Designing a minibinder against an Imm11 family protein

Let's begin with the surface the binder covers. Our target is an Imm11 family protein from Lachnospiraceae, and the site spans a helix, the neighbouring strands and several loops, with hydrophobic side chains lying among charged ones. All the structures and effects we discuss are computed predictions, so real binding may be different.

Here is the target: MYFIMEEDKRIQNRIRFKDIESNVAYEFEDNELSQIQDISVLFMKGNCDSVYPDVIETPVFMVSDRLKVLLEPYDSDVFYRRVALNQVEEQKQKMYWLLLTEKIECLDEKTEYYPNGWNKRIVLNRKRIGTRRIFKVKGIMTPKILVHVDVAESIMRRDFDGISFHPVELCQEEW

And here is the starting binder: DLVRLLIAIMAAIQELRWRLRRSQRRGASARAIRRVERRLRRAQRLWRRVRRQYVGYEDPADD

Structure prediction before any mutation:
């Protein structure tokens, strides 16, 4: 049983990024290590009440330091690159991590697409996932982080903020 | 269906955590916060009970 892990879009007064160059966003989407190694600091804008969620999805996918510590033991093929989020006005710095992993060719033939190429119905092939508990899916228009139910449960037992989980359809397994 | 029940309880836990966080940030009364916390703890206990019954469904990969 697998879930898409996303930022909770309902968060009010979410911290915002200050002036992100477009080439930075492309580096994250392409997931190329050599192109993203230069990113160590990002600048934020907000106020003293601004919320830093444990999953940041836009403009780039990142996890909080607390969440990275929890996730790190699950998969040896998942790498984490440190990024400092600096809010100069409030003299705050937060440690976040880019989640770097291979995109897996695990879409099943039952996956349906709209005429414009966007995914209408995502179906994963369980055998192609293997023993992975944290992974990315190749062929999805928006990069998504998928987690095994054990990972989702571990997160939900703890006091994390701003995370949502959405179940994903599997082929060759009963619900 | 145990899978659908498990997913429904996870959705309830996520909603209760969001409400709890929102209430805390807005400075809701201690009574209102405790009410949400009790519902969250009940949902978490139910999740663990259902999950224990479901251990054998994690994934039969071979068919």
């Amino acid at each position: 049983m697998y879930f898409i892990m996303e930022e909770d879009k309902r968060i009010q007064n979410r911290i915002r990024f200050k002036d992100i160059e477009s080439n930075v966003a492309y580096e994250f989407e392409d997931n190329e290590l050599s192109q993203i190694q230069d990113i160590s600091v990002l600048f934020m804008k907000g106020n003293c009440d601004s919320v830093y969620p444990d999953v940041i999805e836009t403009p780039v996918f990142m996890v909080s330091d607390r969440l990275k510590v929890l996730l790190e033991p699950y998969d040896s093929d998942v790498f984490y690159r440190r990024v400092a989020l600096n809010q100069v006005e409030e003299q705050k710095q937060k440690m976040y991590w880019l989640l770097l992993t291979e995109k897996i060719e695990c879409l099943d033939e039952k996956t349906e697409y709209y005429p414009n190429g966007w995914n209408k119905r995502i179906v994963l092939n369980r055998k192609r996932i293997g023993t992975r508990r944290i992974f990315k899916v190749k062929g999805i228009m928006t990069p998504k982080i998928l987690v095994h139910v054990d990972v989702a449960e571990s997160i939900m037992r703890r006091d994390f903020d701003g995370i949502s989980f959405h179940p994903v359809e599997l082929c060759q397994e009963e619900w | 269906d145990l899978v659908r029940l498990l997913i429904a309880i996870m959705a309830a836990i996520q909603e209760l955590r969001w409400r709890l966080r929102r209430s805390q940030r807005r400075g809701a009364s201690a009574r209102a916060i405790r009410r949400v916390e009790r519902r969250l703890r009940r949902a978490q206990r139910l999740w663990r009970r259902v999950r224990r019954q479901y251990v054998g469904y994690e994934d039969p990969a071979d068919d």

The binder has 63 residues, forming two helices and a trailing loop. Its first helix lies across the target's M1, F3, M156 and F165 and reaches R10 and D161, while its second meets the target's V149, D150 and E153. Each variant makes one or two replacements in the best binder so far, which we'll call the reference.

We start with W to K at position 47, in the second helix, where the tryptophan rests against the target's V149 and E153. This variant should bind more tightly than the starting design, and it becomes the reference. The lysine forms a salt bridge with E153, which plausibly outweighs having the target's positive R157 nearby. The binder also shifts, bringing its M10 against V149.

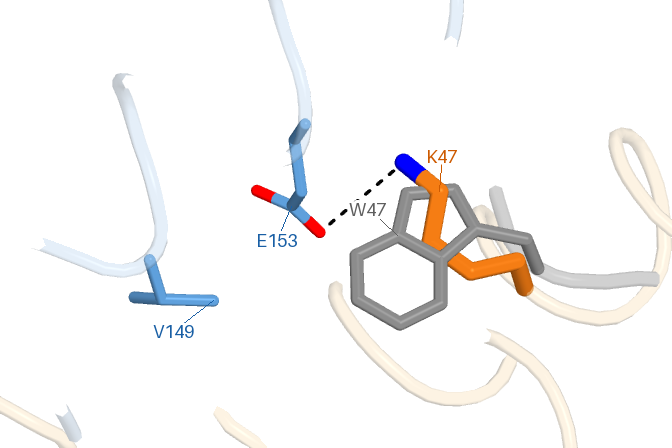
W to K at position 47, with the old side chain gray, the new one orange, and target residues V149 and E153 blue. The close-ups each come from a single predicted structure, whose polar contacts are dashed; the text goes by what most predictions agree on, which may be fewer bonds.

Now take R to E at position 21, in the first helix, with Y to R at position 57, in the loop. The arginine pairs with the target's D159 and D161, and the tyrosine touches its M1. Engagement with the target likely fades sharply. The binder can no longer be placed reliably, so we can only suspect repulsion between the glutamate and those aspartates.

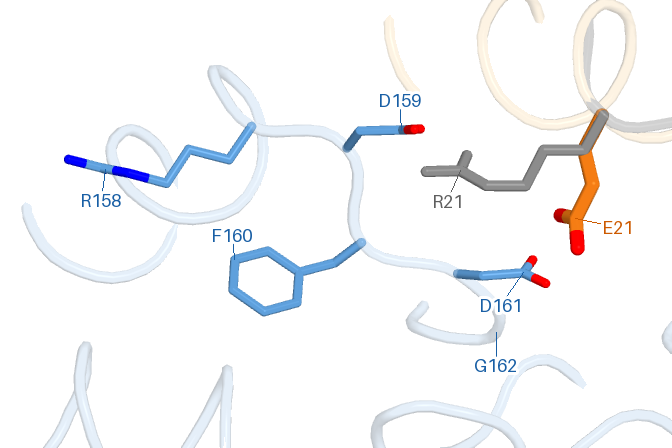
R to E at position 21, overlaid on the reference pose, with target residues R158 through G162.

Next come R to H at position 17 and R to Y at position 21. The first arginine hydrogen-bonds to the target's backbone from M156 to R158, and the second pairs with those same aspartates. These replacements leave the predicted hold tighter, and we keep both. The histidine lies against M156 and retains the bond to its backbone, while the tyrosine meets the target's I11 and D161. Nearby, the binder's R25 trades its salt bridge for a bond to the backbone of the target's D49. Ring packing may suit this patch, though we can't credit either replacement alone.

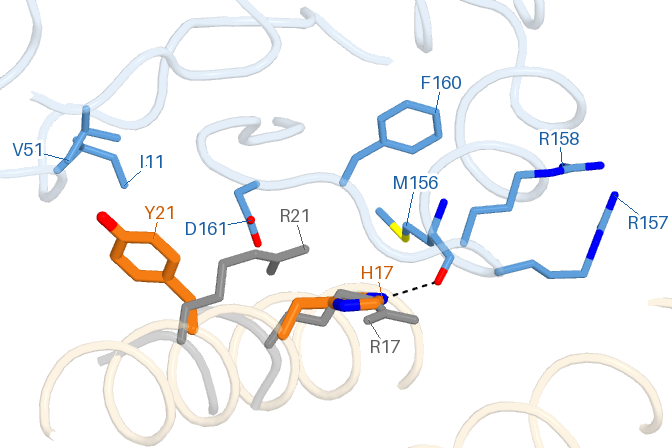
R to H at position 17 and R to Y at position 21, with target residues including I11, M156 and D161.

Consider L to N at position 6 with R to K at position 51, one in each helix. The leucine touches the target's M1, and the arginine forms salt bridges with its D150 and E153. On this prediction, the pair would make binding much weaker. Both new residues keep the same partners, so the contacts don't explain the loss.

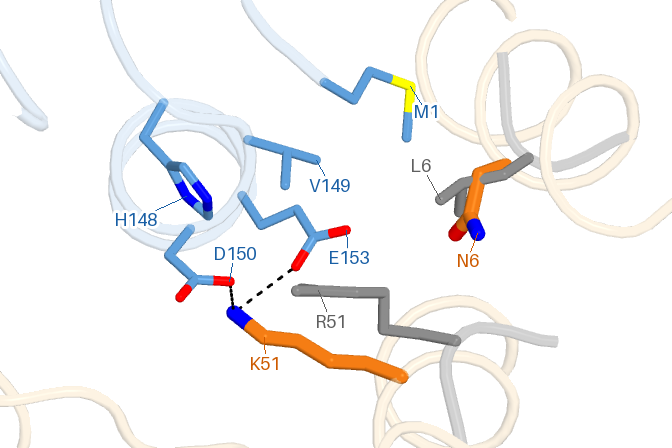
L to N at position 6 and R to K at position 51, with target residues including M1, D150 and E153.

What about Q to E at position 14 with Y to F at position 54? The glutamine, midway along the first helix, sits against the target's M156 and F165 and hydrogen-bonds to the F165 backbone. The tyrosine, in the second helix, touches the target's M1. Basically, this pair pushes predicted binding far downward. The glutamate keeps a backbone bond but leans on the target's S164 instead, while the phenylalanine still meets M1. Losing the glutamine's neutral amide and its packing may be the cause, although the tyrosine's hydroxyl goes too.

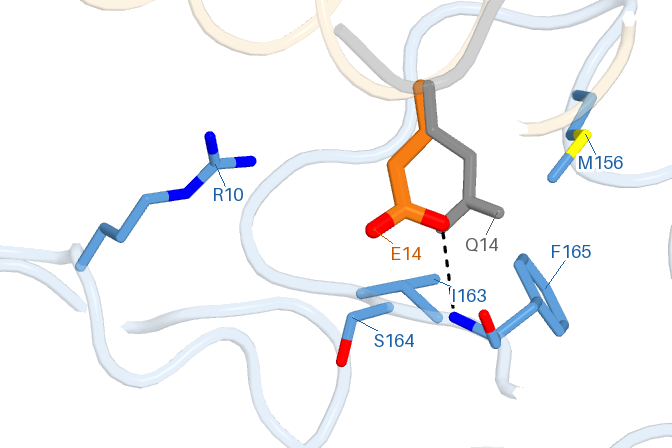
Q to E at position 14, with target residues including M156, S164 and F165.

Here is a single replacement, R to D at position 51, the partner of the target's D150 and E153. This variant should bind far less tightly than the reference. No dependable arrangement of the complex emerges, probably because an acid now faces two acids.

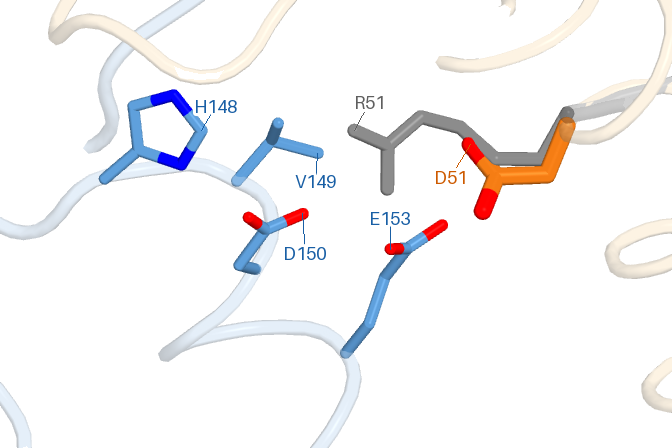
R to D at position 51, overlaid on the reference pose, with target residues including D150 and E153.

We turn to K to R at position 47 and E to Q at position 58. The lysine pairs with the target's E153, and the loop glutamate just grazes its H148. Engagement likely remains about steady, and the reference stays. The arginine preserves the salt bridge and the glutamine only brushes the target's D150, which may be why little changes.

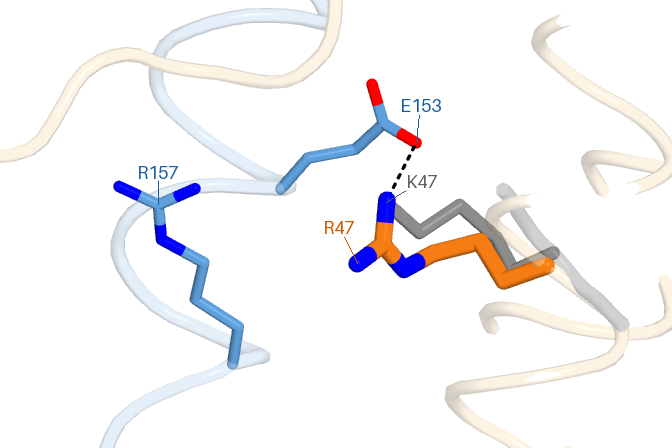
K to R at position 47, with target residues E153 and R157.

Back in the first helix, we have I to M at position 13 and E to Y at position 15. The isoleucine rests on the target's M156, and the glutamate pairs with its R10. Together they leave the predicted hold much looser. The binder's placement becomes uncertain, and either the lost charge pair or altered packing could be responsible.

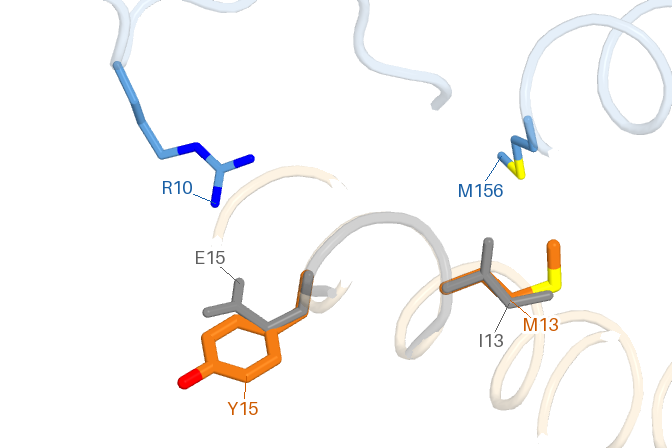
I to M at position 13 and E to Y at position 15, with target residues R10 and M156.

In the same helix, take V to E at position 3 and W to F at position 18. The valine hardly reaches the target's M1, while the tryptophan lies against its R10 and I11. On this prediction, the pair would make binding stronger, and both carry forward. The glutamate settles against M1, and the phenylalanine keeps R10 but lets go of I11. The gain could come from fuller contact at the helix's start or an easier fit for the smaller ring.

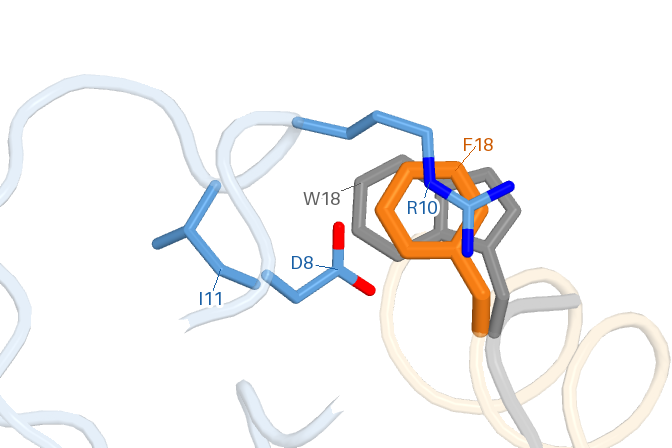
W to F at position 18, with target residues D8, R10 and I11.

Now we have H to S at position 17 and F to W at position 18. The histidine bonds to the backbone of the target's M156, and the phenylalanine leans on its R10. Engagement likely falls away steeply. The tryptophan still meets R10, but the serine finds no lasting partner and the binder shifts. Since earlier references accommodate that tryptophan, I suspect the lost histidine, though the two effects aren't separated.

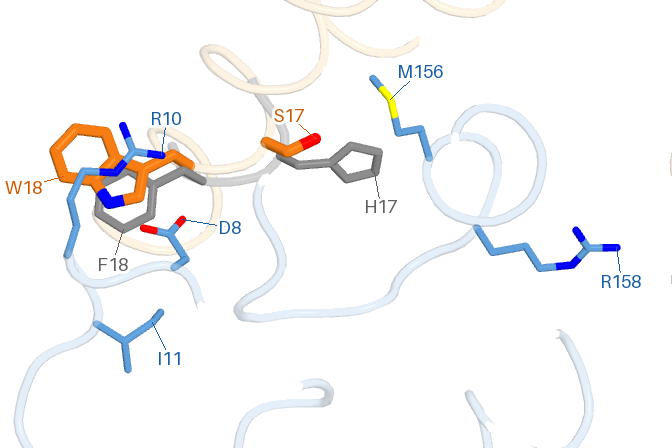
H to S at position 17 and F to W at position 18, with target residues including R10 and M156.

Next are Y to D at position 21 and P to S at position 60. The tyrosine contacts the target's I11 and D161, and the loop proline skims its R157. These leave the modelled hold looser. The binder moves, the serine has no stable contact, and the aspartate loses I11 while staying beside D161. Repulsion between those acids is a plausible cost, even though the binder's R25 regains its salt bridge to D161.

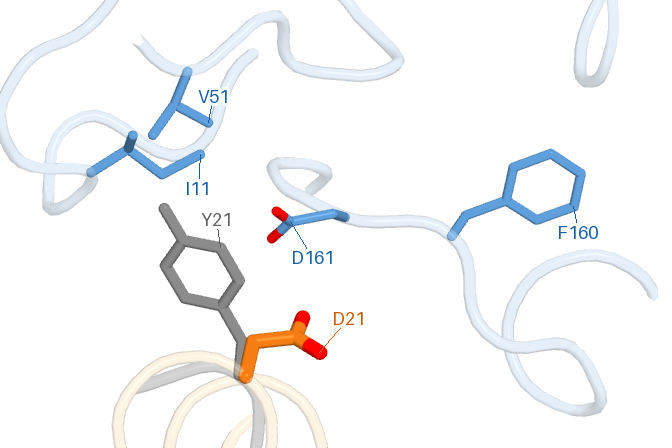
Y to D at position 21, with target residues I11, V51, F160 and D161.

Consider H to V at position 17 with Q to D at position 44. From their separate helices, both old residues hydrogen-bond to the backbone of the target's M156. Basically, the pair pushes expected binding a long way down. The valine merely brushes the target's F160, and the aspartate its R157. Neither new side chain normally donates a hydrogen bond, and losing both links to M156 probably matters.

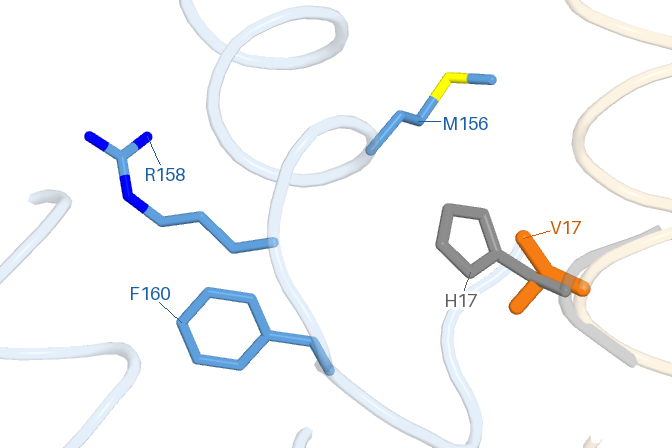
H to V at position 17, with target residues M156, R158 and F160.

Farther along, we have V to F at position 55, late in the second helix, and A to I at position 61, in the loop. Neither old residue touches the target consistently. This variant should bind more tightly, and it becomes the reference. The phenylalanine reaches the target's M1 and V149, the isoleucine meets its P73, Y74 and R133, and the binder's D59 gains a hydrogen bond to Y74. The larger hydrophobic side chains seem to cover additional surface, although their separate shares are unknown.

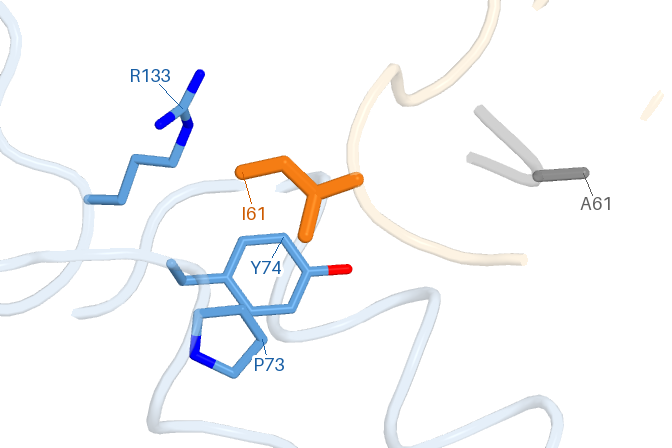
A to I at position 61, with the earlier binder overlaid on the new pose beside target residues P73, Y74 and R133.

Then come E to F at position 3 and D to H at position 59. The glutamate touches the target's M1, while the aspartate bonds to its Y74, pairs with R157 and sits near D150. Engagement likely weakens. The phenylalanine keeps M1, and the histidine bonds to the D150 backbone but gives up the Y74 hydrogen bond and the salt bridge. Those losses may contribute, as may the binder's Y54 and F55 coming away from M1.

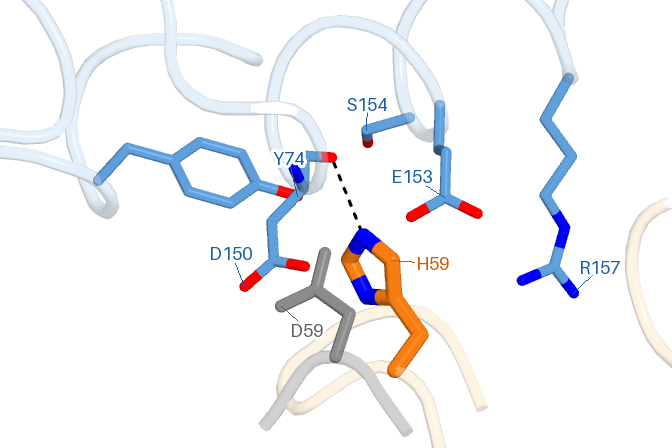
D to H at position 59, with target residues including Y74, D150 and R157.

Now take R to E at position 51, where the arginine still bridges the target's D150 and E153. This leaves the predicted hold far looser, with no trustworthy placement for the binder. Glutamate is longer than aspartate, but it presumably meets the same repulsion.

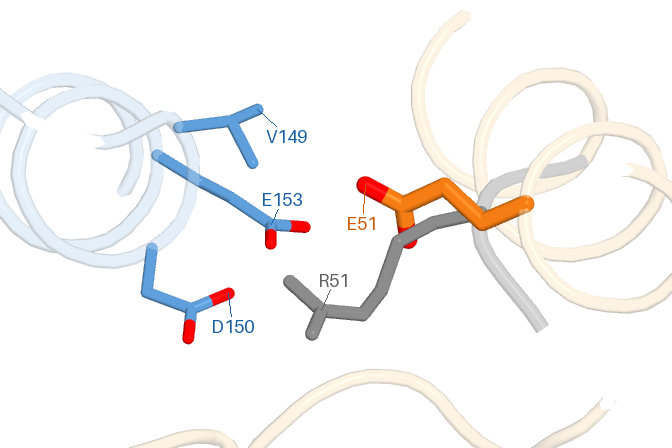
R to E at position 51, with target residues V149, D150 and E153.

Another single replacement is Q to M at position 14, where the glutamine touches the target's M156 and bonds to its F165 backbone. On this prediction, methionine would make binding much weaker. It settles among the target's F3, V149, E153 and M156, and the binder shifts, taking its own E3, L6 and I7 off the target's M1. This suggests that the glutamine's hydrogen bond helps keep the first helix in register.

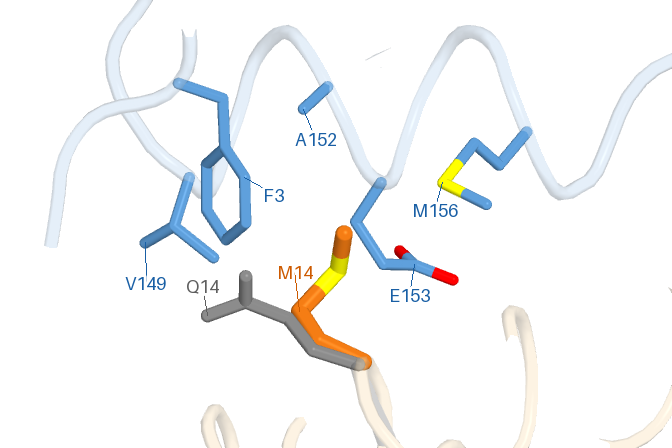
Q to M at position 14, with the earlier binder overlaid on the new pose beside target residues including F3, V149 and M156.

In the second helix, consider Q to Y at position 44 with K to R at position 47. The glutamine bonds to the target's M156 backbone, and the lysine pairs with its E153. Basically, these push computed binding steeply downward. The tyrosine keeps the bond and presses against the target's M156 and R157, but the arginine touches E153 without a salt bridge, and the binder's Y21, R25 and F55 lose contacts. Since arginine appears tolerated here in an earlier variant, the bulky tyrosine, or the combination, may disturb the fit.

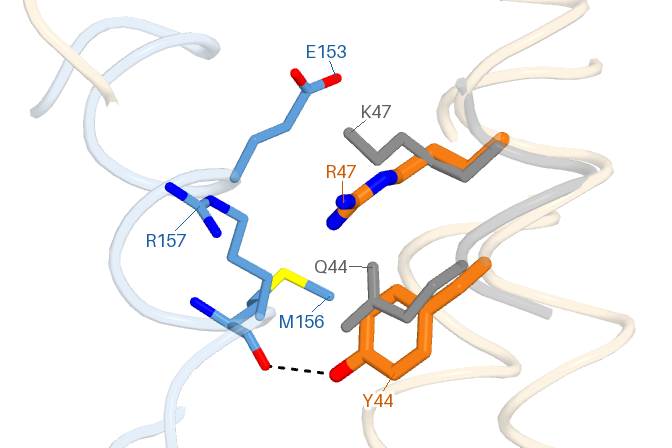
Q to Y at position 44 and K to R at position 47, with target residues E153, M156 and R157.

Next we have I to V at position 13 and F to E at position 18, where the old residues rest on the target's M156 and R10, respectively. This variant should bind much less tightly than the reference. The shorter valine scarcely reaches M156, and the glutamate pairs with R10 but lies near the target's negative D8. The new salt bridge apparently cannot offset thinner packing and a neighbouring like charge.

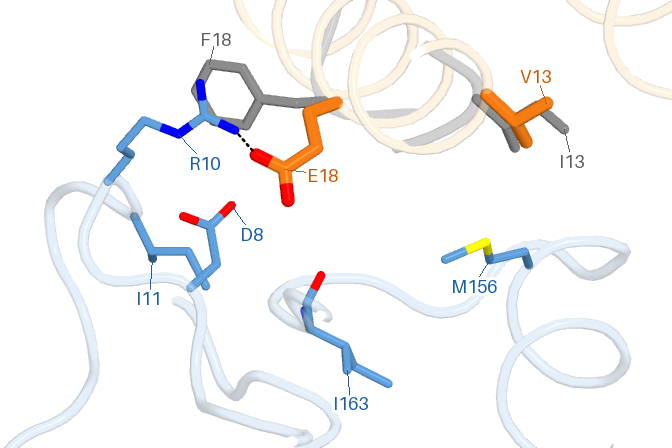
I to V at position 13 and F to E at position 18, with target residues including D8, R10 and M156.

Now consider E to I at position 15 with R to E at position 51. The old glutamate pairs with the target's R10, and the arginine with its D150 and E153. Engagement likely fades dramatically. The modelled complex is too uncertain to read, but glutamate at position 51 has that effect alone, so we learn little about the isoleucine.

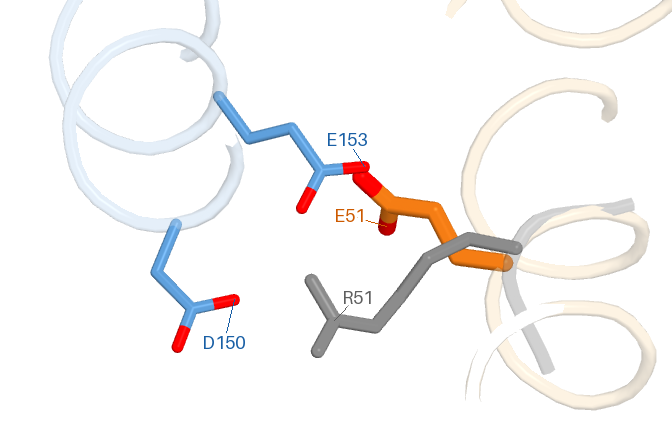
R to E at position 51, overlaid on the reference pose, with target residues D150 and E153.

The best design overall is therefore the one that gains F55 and I61 while carrying forward E3, H17, F18, Y21 and K47. Its interface is modelled with confidence, and it is predicted to bind far better than the starting design.

Here is its sequence: DLERLLIAIMAAIQELHFRLYRSQRRGASARAIRRVERRLRRAQRLKRRVRRQYFGYEDPIDD

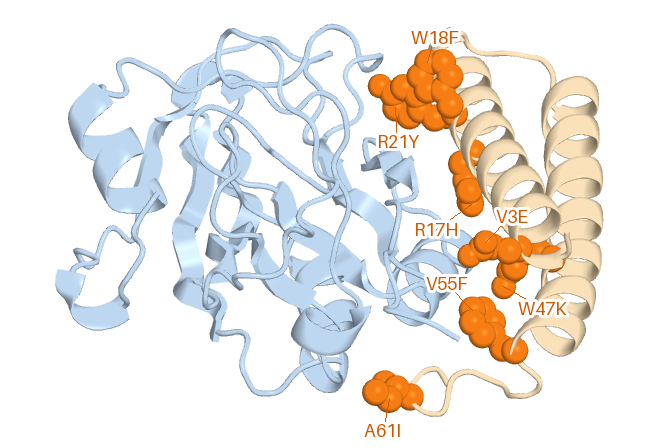
The whole final complex, with the target pale blue, the binder pale orange, and side chains that differ from the start as orange spheres.

So what does this target want? Along the binder's first helix, the predictions favor hydrophobic side chains at positions 6, 7, 10 and 13, covering the target's M1, F3, M156 and P167. They also favor side chains that hydrogen-bond to the target's backbone, with the binder's Q14 reaching F165 and its H17 and Q44 reaching M156. Toward the target's R10, I11 and D161, the preferred combination is glutamate at position 15, phenylalanine at 18 and tyrosine at 21.

On the second helix, the predictions favor positive charge facing the target's D150 and E153, with lysine or perhaps arginine at position 47 and arginine at 51. Beyond that, they favor large hydrophobic residues at 55 and 61, alongside the binder's D59 and D62, which pair with the target's R157.

The clearest things to avoid, because single replacements isolate them, are an acid at position 51 and methionine at 14. Paired replacements argue more tentatively against acids at 14, 18, 21 and 44, small residues at 17, and tyrosine at 44. Even conservative replacements deserve care, since predicted binding can drop sharply while the contacts look much the same.